Designing an antibody Fv against a LexA DNA binding domain protein

The target was a LexA DNA binding domain protein from Enterocloster.

Target sequence: MTGTEQRIVDYAAEYMVKNGYPPTVRDITAGLGYKSTSTVFEKLVKMRQDGTINYIDGSPRTLTVPGCCYVRFNPDREEDRDDGK

Starting Fv, with heavy chain (HC) and light chain (LC) each numbered sequentially: VH: EVQLVQSGAEVKKPGESLKISCKGSGYTFTGFFIGWVRQMPGKGLEWMGLILSTFGLEEYSPSFQGQVTISADKSITTAYLQWSSLKASDTAMYYCARRVITGNKIRSSWGQGTLVTVSS VL: DIVMTQTPLSSPVTLGQPASISCRSSQSLVESDGTIQLSWLQQRPGQPPRLLIYEASNRASGVPDRFSGSGAGTDFTLKISRVEAEDVGVYYCMQYFGTPRTFGGGTKVEIK

Modelled complex:
């Protein structure tokens, strides 16, 4: 994975932590100082072909990157249940 | 191999609407952008805009912003270029194109072109 | 808009001889990752354009090695080392650094 690819991965992970959803191509373009969304898009295509990242064609905000995942907490925690109305 | 097949030539009058199509054939249409290029008779190439089909994003040249609509229908792997009211100056050849990334190499795929003639 | 200035307008060449086409941009085409956002396209008579060179110097798949691109920043060159009959057509540089993407005016290569 190149230094440029690592920058994309790091940005996407930080974006997801901050916002709770993955960035779009436009978000990445702006966040990394690129001038062209198609340039960023072509990098994402290559990275998915290489297995570095994944996304669902035709569905925005579906990007997944190494080291970033969703965690489901145990719903049986008494703390969670006590907060219910 | 991905091929782009455009709709047939059109003869129109000023003020009429038109929607031309660019259908992807081959394995997948999604995961790449489709750009539109105009070539006026005897002239060079002009970039009109593109659509990033995977993310539903559109970009237009300022010269064409508000003059045309670029869209896609992912269910039938087709991109569109649309005018609400044609002018005689819209007479041109229109191409759709995409870049295809295979490993570390790039190639292009271009439609055959759609000739639009607008005359009284 | 980034202006692309292409010279010459026409390049008549003898078969087997080299051709050289210049393209100059009104601003740098170097992206934030150091890559140069410049392509060369070929349009043979009666055909759609096809990609020859991307990132200023990388040949697209299926493009013969007699085609080479070079350049830095704002000045770019496409060379054909030995022109063949099939190389007749119009050649365009195109920048994809900014929006809108813009083309040079084209250079017609023809056999004299």
């Amino acid at each position: 994975m190149t230094g440029t690819e690592q920058r994309i991965v790091d940005y996407a992970a930080e974006y997801m932590v901050k916002n709770g959803y993955p960035p779009t191509v436009r978000d990445i373009t702006a966040g990394l100082g690129y001038k062209s969304t198609s340039t960023v898009f072509e990098k994402l295509v290559k990275m998915r072909q290489d297995g570095t990242i994944n996304y669902i064609d035709g569905s925005p905000r579906t990007l997944t990157v190494p080291g970033c995942c969703y965690v489901r907490f145990n719903p049986d925690r008494e703390e969670d249940r006590d907060d219910g109305k | 191999e991905v091929q782009l097949v455009q709709s047939g030539a059109e003869v129109k009058k000023p003020g009429e609407s038109l929607k031309i199509s660019c259908k992807g054939s081959g394995y997948t249409f999604t995961g790449f952008f489709i750009g539109w290029v105009r070539q006026m008779p005897g002239k060079g190439l002009e970039w009109m805009g593109l659509i990033l089909s995977t993310f539903g994003l559109e970009e237009y040249s300022p010269s064409f912003q508000g003059q045309v609509t670029i869209s896609a229908d992912k269910s039938i792997t087709t991109a569109y270029l649309q005018w609400s009211s044609l002018k005689a100056s819209d007479t041109a050849m229109y191409y759709c194109a995409r870049r295809v990334i295979t490993g570390n190499k790039i190639r292009s795929s271009w439609g055959q072109g759609t000739l639009v003639t607008v005359s009284s | 808009d980034i202006v692309m200035t292409q010279t010459p307008l026409s390049s008549p060449v003898t078969l087997g001889q080299p051709a050289s086409i210049s393209c100059r941009s009104s601003q740098s085409l170097v992206e934030s990752d150091g890559t140069i956002q410049l392509s060369w396209l070929q349009q043979r008579p009666g055909q759609p354009p096809r990609l020859l060179i991307y990132e200023a110097s990388n040949r697209a798949s299926g493009v013969p090695d007699r085609f080479s691109g070079s350049g830095a920043g704002t000045d770019f060159t496409l060379k054909i080392s030995r022109v063949e009959a099939e190389d007749v057509g119009v050649y365009y540089c195109m920048q994809y650094f900014g929006t809108p993407r813009t083309f040079g005016g084209g250079t017609k290569v023809e056999i004299k």

All structures and binding effects described here were computed, and none was measured in an experiment.

Mutant 1. HC F33Y/T54A with LC R101H came out ahead of the start in the prediction and became the reference. The start had no reliable binding orientation. Now HC Y33 lay against target S38, F41 and E42, hydrogen-bonding to E42, while HC A54 met target F41 and Y55 and paired backbones with G58. LC H101 only grazed the target. No single replacement could be credited.

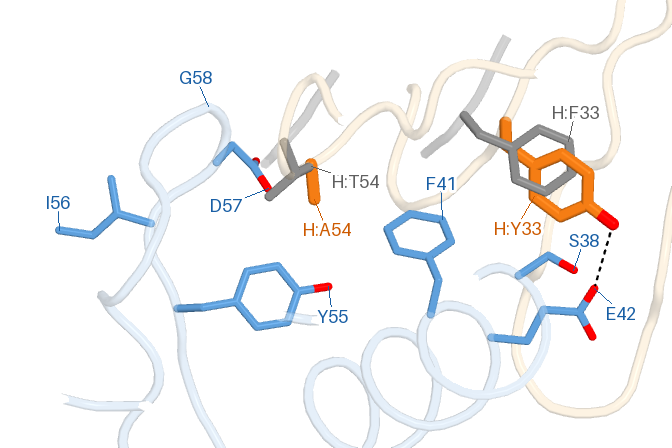
HC F33Y/T54A near target S38, F41, E42, Y55 and G58, with old side chains gray, new ones orange and target residues blue. The close-ups each come from a single predicted structure, whose polar contacts are dashed; only those that persist from model to model count as bonds in the text.

Mutant 2. With LC S32D, predicted affinity rose. The serine in CDR-L1 had offered just a hydrogen bond to target Y34. Aspartate kept it, settled against target T4 and Y34, and formed salt bridges with R7 and K43. A negative charge probably suited these basic neighbors, and the replacement was kept.

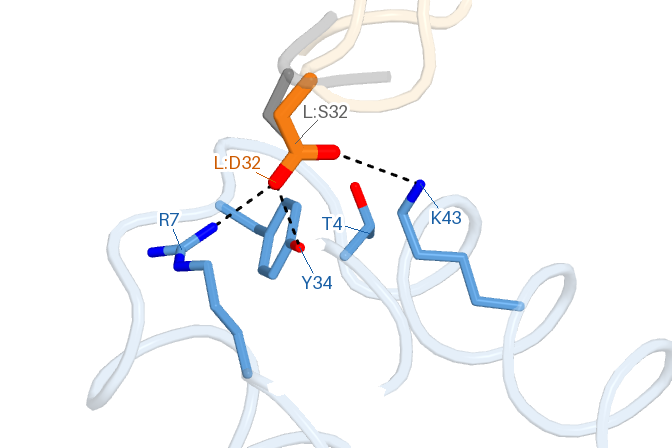
LC S32D with target T4, R7, Y34 and K43.

Mutant 3. HC F29Y/Y33F with LC G98D was far inferior to the reference by the score. No dependable complex emerged. Reverting HC Y33 removed the hydroxyl available to target E42, but replacing HC F29 beside target D57, or LC G98 near target K35, may also have mattered.

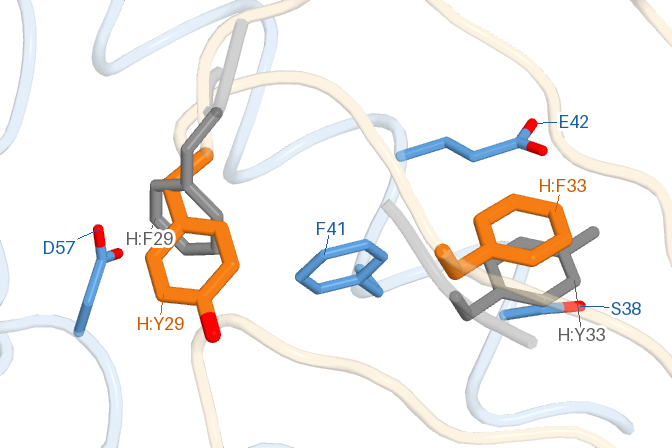
HC F29Y/Y33F with target S38, F41, E42 and D57.

Mutant 4. HC T30I/I101Y with LC G98E underperformed badly in silico, leaving the binding orientation uncertain. HC I101, in CDR-H3, had rested on target E42, V45 and K46, whereas the other replaced residues had hardly reached the target. Tyrosine may have crowded that helix, although this failure also shared an acidic LC residue 98 with the previous one.

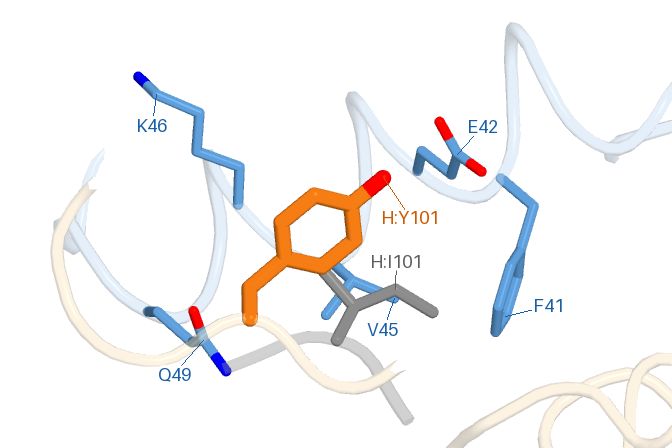
HC I101Y with target E42, V45, K46 and Q49.

Mutant 5. HC Y33N with LC E31D was predicted to be harmful. The smaller asparagine retained target F41 but lost S38 and E42. LC D31 exchanged packing against target Y34 and T39 for a salt bridge to K43, which apparently did not offset the combined losses.

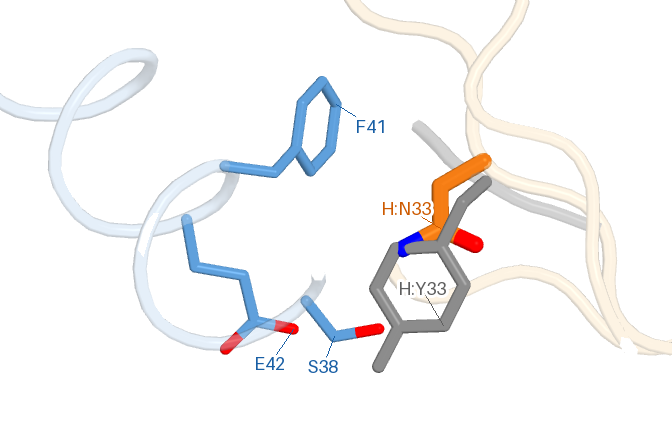
HC Y33N with target S38, F41 and E42.

Mutant 6. LC G98A outperformed the reference in silico and was carried forward. Glycine in CDR-L3 had only brushed target K35 and S36, whereas alanine packed against K35. Its methyl group may have filled a small gap or steadied the loop, even though HC R99 lost its packing with target E42.

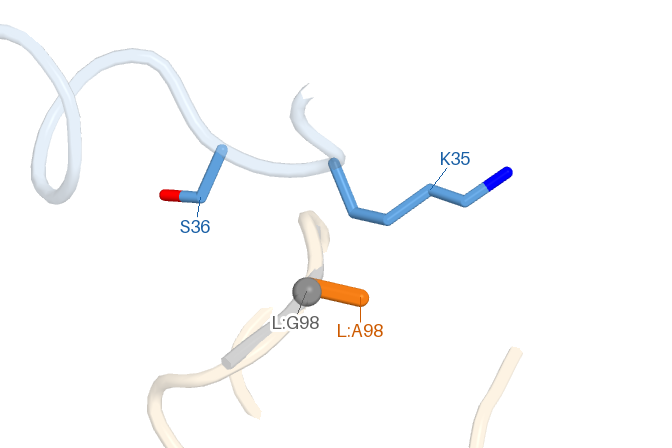
LC G98A with target K35 and S36.

Mutant 7. LC T99D was predicted to be helpful and joined the reference. Aspartate preserved the hydrogen bonds to target K35 and S36, added packing against S36, and bonded to the T37 backbone. Meanwhile HC E59 traded its hydrogen bond to target T37 for a salt bridge with R26. Either change could have contributed.

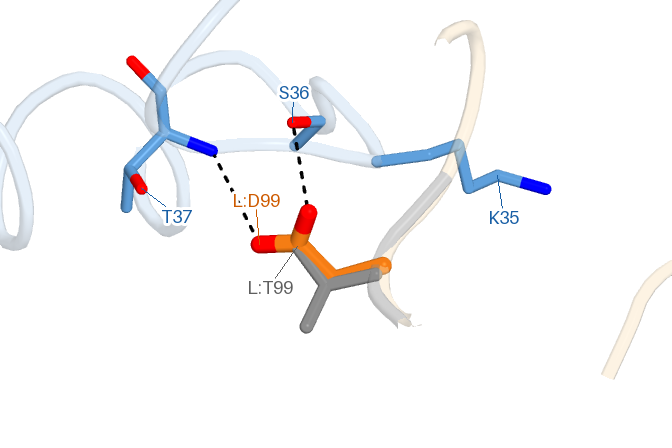
LC T99D with target K35, S36 and T37.

Mutant 8. With LC D33Y, predicted affinity fell sharply. Aspartate's salt bridge with target K43 gave way to ring contacts with G3 and T4. LC E31 took over the bridge but left target Y34 and T39. The loop thus seemed to need the charge at LC position 33 more than added bulk.

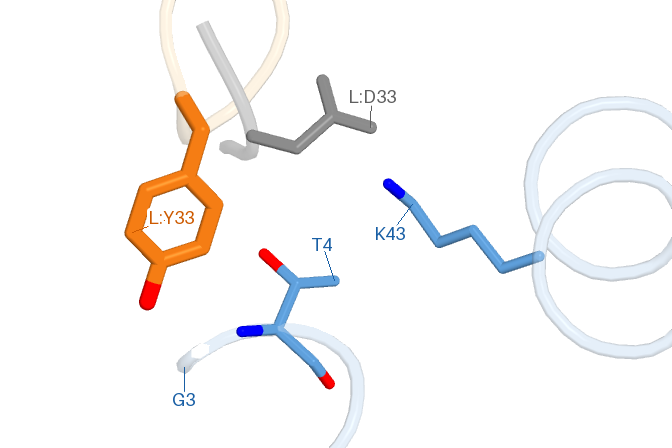
LC D33Y with target G3, T4 and K43.

Mutant 9. HC L52I with LC F97Y was superior by the score, and both replacements were retained. Their target partners, F41 and K35 respectively, stayed the same. Elsewhere HC A54 gained a backbone hydrogen bond to target S59, HC F55 reached target P60, and HC E59 regained its bond to target T37. These gains suggested a subtle resettling of CDR-H2.

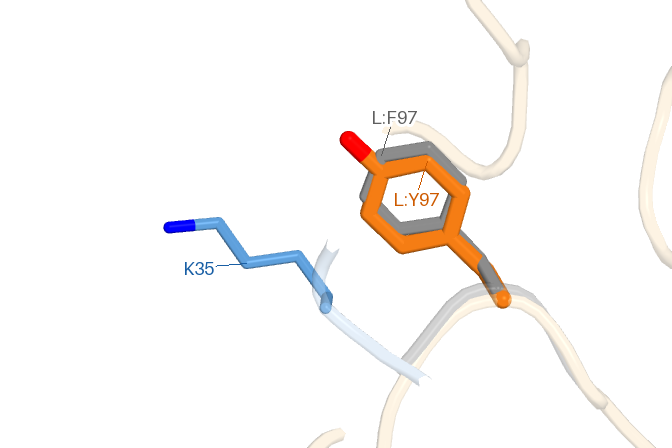
LC F97Y with target K35.

Mutant 10. HC F29S/F55M/I101V was predicted to be harmless, but offered no advantage and was not kept. HC F29 had no stable contact to lose, and valine reproduced isoleucine's contacts. Methionine held target V25, F41 and Y55 but released L44 and P60. A new hydrogen bond from HC T30 to target R48 may have compensated.

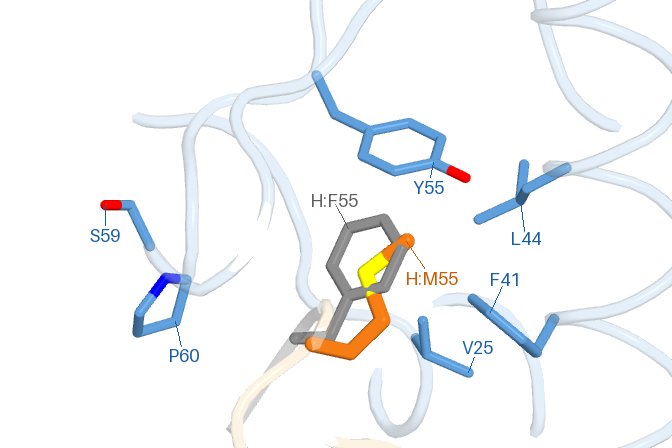
HC F55M with target V25, F41, L44, Y55 and P60.

Mutant 11. HC Y33W/I52L with LC E31M came out behind in the prediction. Tryptophan still hydrogen-bonded to target E42 but no longer packed against it or F41, and HC F55 lost target V25 and L44. LC M31 kept glutamate's partners and added target K43. Poorer HC packing was a plausible cause, though no replacement was isolated.

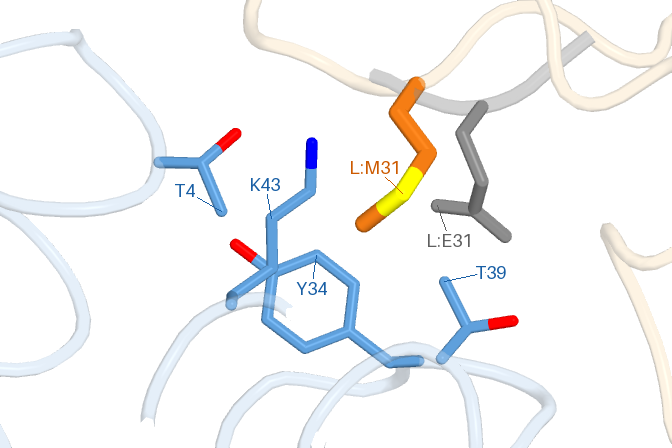
LC E31M with target T4, Y34, T39 and K43.

Mutant 12. HC F32W underperformed the reference in silico. Both rings merely skimmed target F41, and HC A54 even gained contact with target D57, so the contacts did not explain the result.

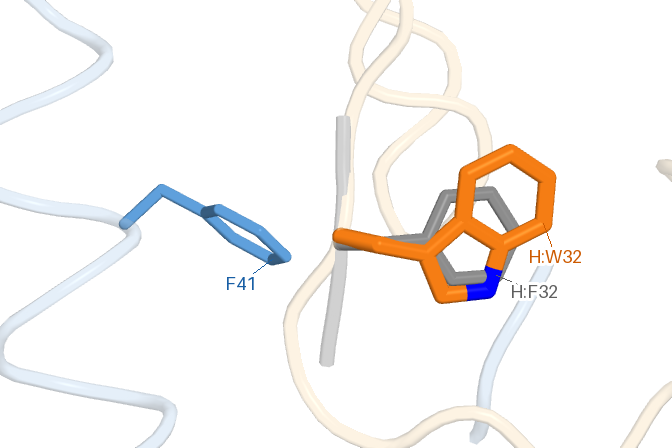
HC F32W with target F41.

Mutant 13. HC G31D left predicted affinity about level, and the reference stood. Where glycine had grazed target F41 and V45, aspartate formed a salt bridge with R48. However, CDR-H3 lost packing with target V45 and K46 and a hydrogen bond to Q49, perhaps canceling the gain.

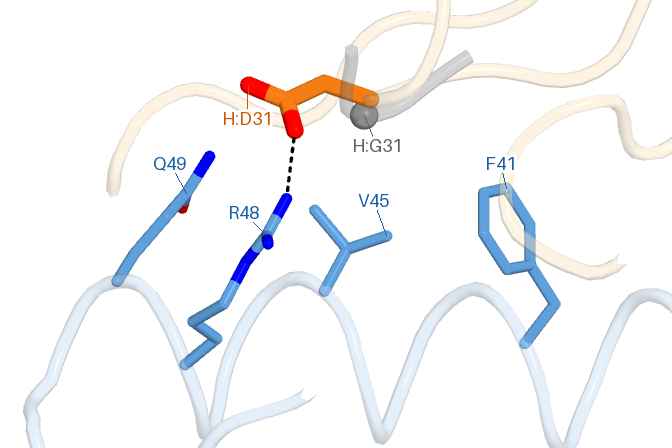
HC G31D with target F41, V45, R48 and Q49.

Mutant 14. LC D99Q roughly tied with the reference by the score and was not adopted. Glutamine kept the bonds to the target backbone at K35 and T37, while another hydrogen bond shifted from S36 to T37. Hydrogen bonding therefore appeared more important here than charge.

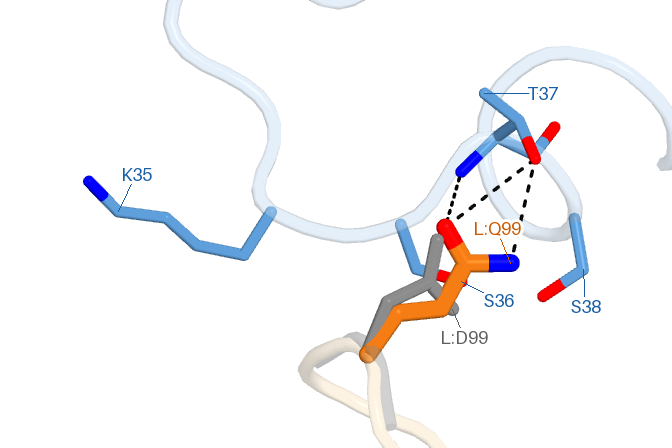
LC D99Q with target K35, S36, T37 and S38.

Mutant 15. HC Y33R/I101L with LC H101P came out far behind in the prediction. Despite its positive charge, arginine did not engage target E42 as tyrosine had. Leucine lost target E42 and V45, and proline could not supply histidine's hydrogen bonds to target S36 and S38. Any of these losses might have contributed.

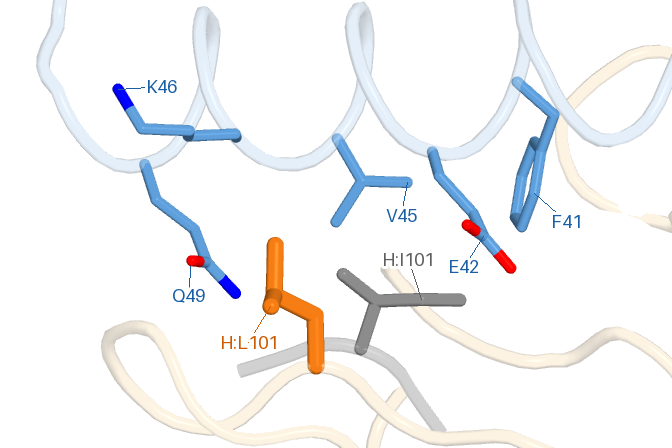
HC I101L with target E42, V45, K46 and Q49.

Mutant 16. LC D99E was predicted to be harmless but no better, so aspartate stayed. The longer glutamate kept the existing contacts and added others with target T37 and S38, while HC E59 lost its hydrogen bond to target T37. The two glutamates may have competed for the same partner.

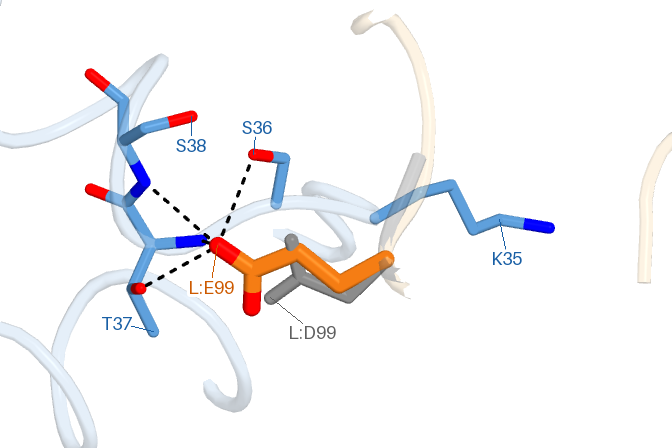
LC D99E with target K35, S36, T37 and S38.

Mutant 17. For HC G31R/I101V with LC E31H, predicted affinity fell steeply. Arginine made only glancing contacts, valine lost target V45 and K46, and histidine lost target T39. The bridge from LC D32 to target K43 also disappeared. Since valine had been tolerated in mutant 10, the other replacements were likelier causes.

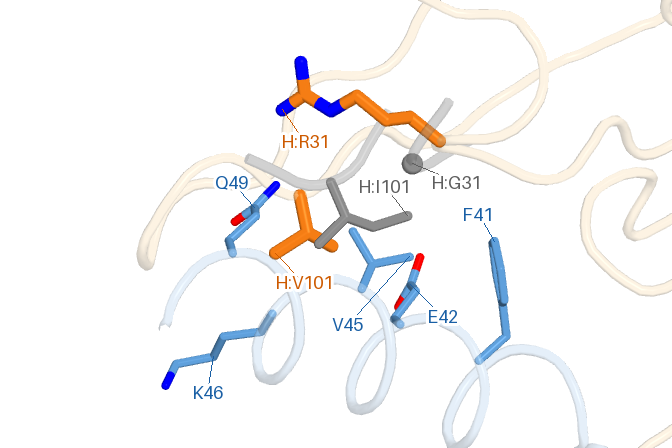
HC G31R/I101V with target F41, E42, V45, K46 and Q49.

Mutant 18. HC G31M/F32R/F55L was far inferior by the score. Like their predecessors, methionine and arginine found little or no contact. Leucine held target V25 and F41 but lost L44, Y55 and P60, and HC Y33 slipped off target F41. Reduced hydrophobic coverage probably contributed, although leucine alone could not be blamed.

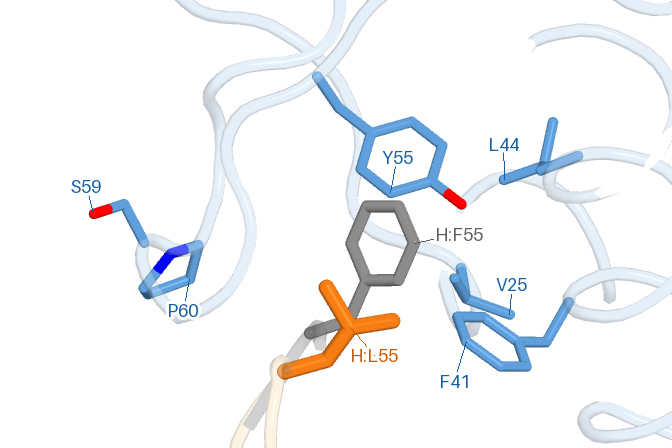
HC F55L with target V25, F41, L44, Y55 and P60.

The best design was mutant 9, which carried HC F33Y/L52I/T54A and LC S32D/F97Y/G98A/T99D/R101H. It came out far ahead of the start in the prediction, with a confidently modeled interface.

Final sequence: VH: EVQLVQSGAEVKKPGESLKISCKGSGYTFTGFYIGWVRQMPGKGLEWMGLIISAFGLEEYSPSFQGQVTISADKSITTAYLQWSSLKASDTAMYYCARRVITGNKIRSSWGQGTLVTVSS VL: DIVMTQTPLSSPVTLGQPASISCRSSQSLVEDDGTIQLSWLQQRPGQPPRLLIYEASNRASGVPDRFSGSGAGTDFTLKISRVEAEDVGVYYCMQYYADPHTFGGGTKVEIK

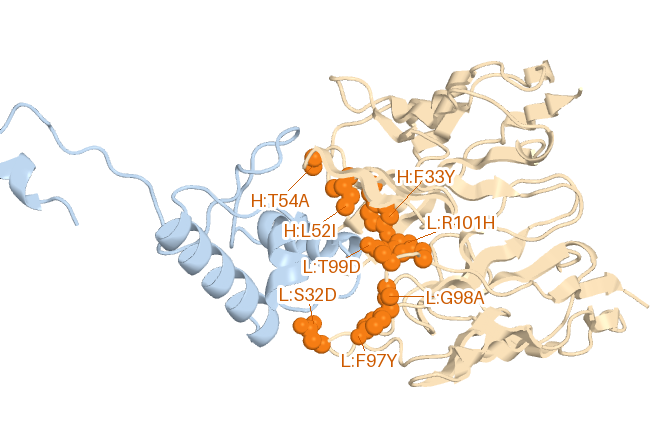
The whole final complex, with the target pale blue, the binder pale orange and side chains that differ from the start as orange spheres.

Overall, the predictions favored hydrophobic cover around target F41 and V45, supplied by HC Y33, I52, F55 and I101. Tyrosine at HC 33 combined packing with a hydrogen bond to target E42, while the small HC A54 lay backbone to backbone with target G58 and S59. Methionine at HC 55 and valine at HC 101 were tolerated in one combination.

On the LC, the predictions favored aspartates at 32 and 33, facing the basic patch of target R7 and K43. Along target K35 to S38, they favored a small alanine at LC 98 and a hydrogen-bonding aspartate, glutamate or glutamine at LC 99, supported by LC Y97 and H101.

The clearest replacements to avoid, by prediction, were LC D33Y and HC F32W. Replacing HC Y33 or LC E31, or placing an acid at LC 98, was also disfavored, although that evidence came only from combined replacements.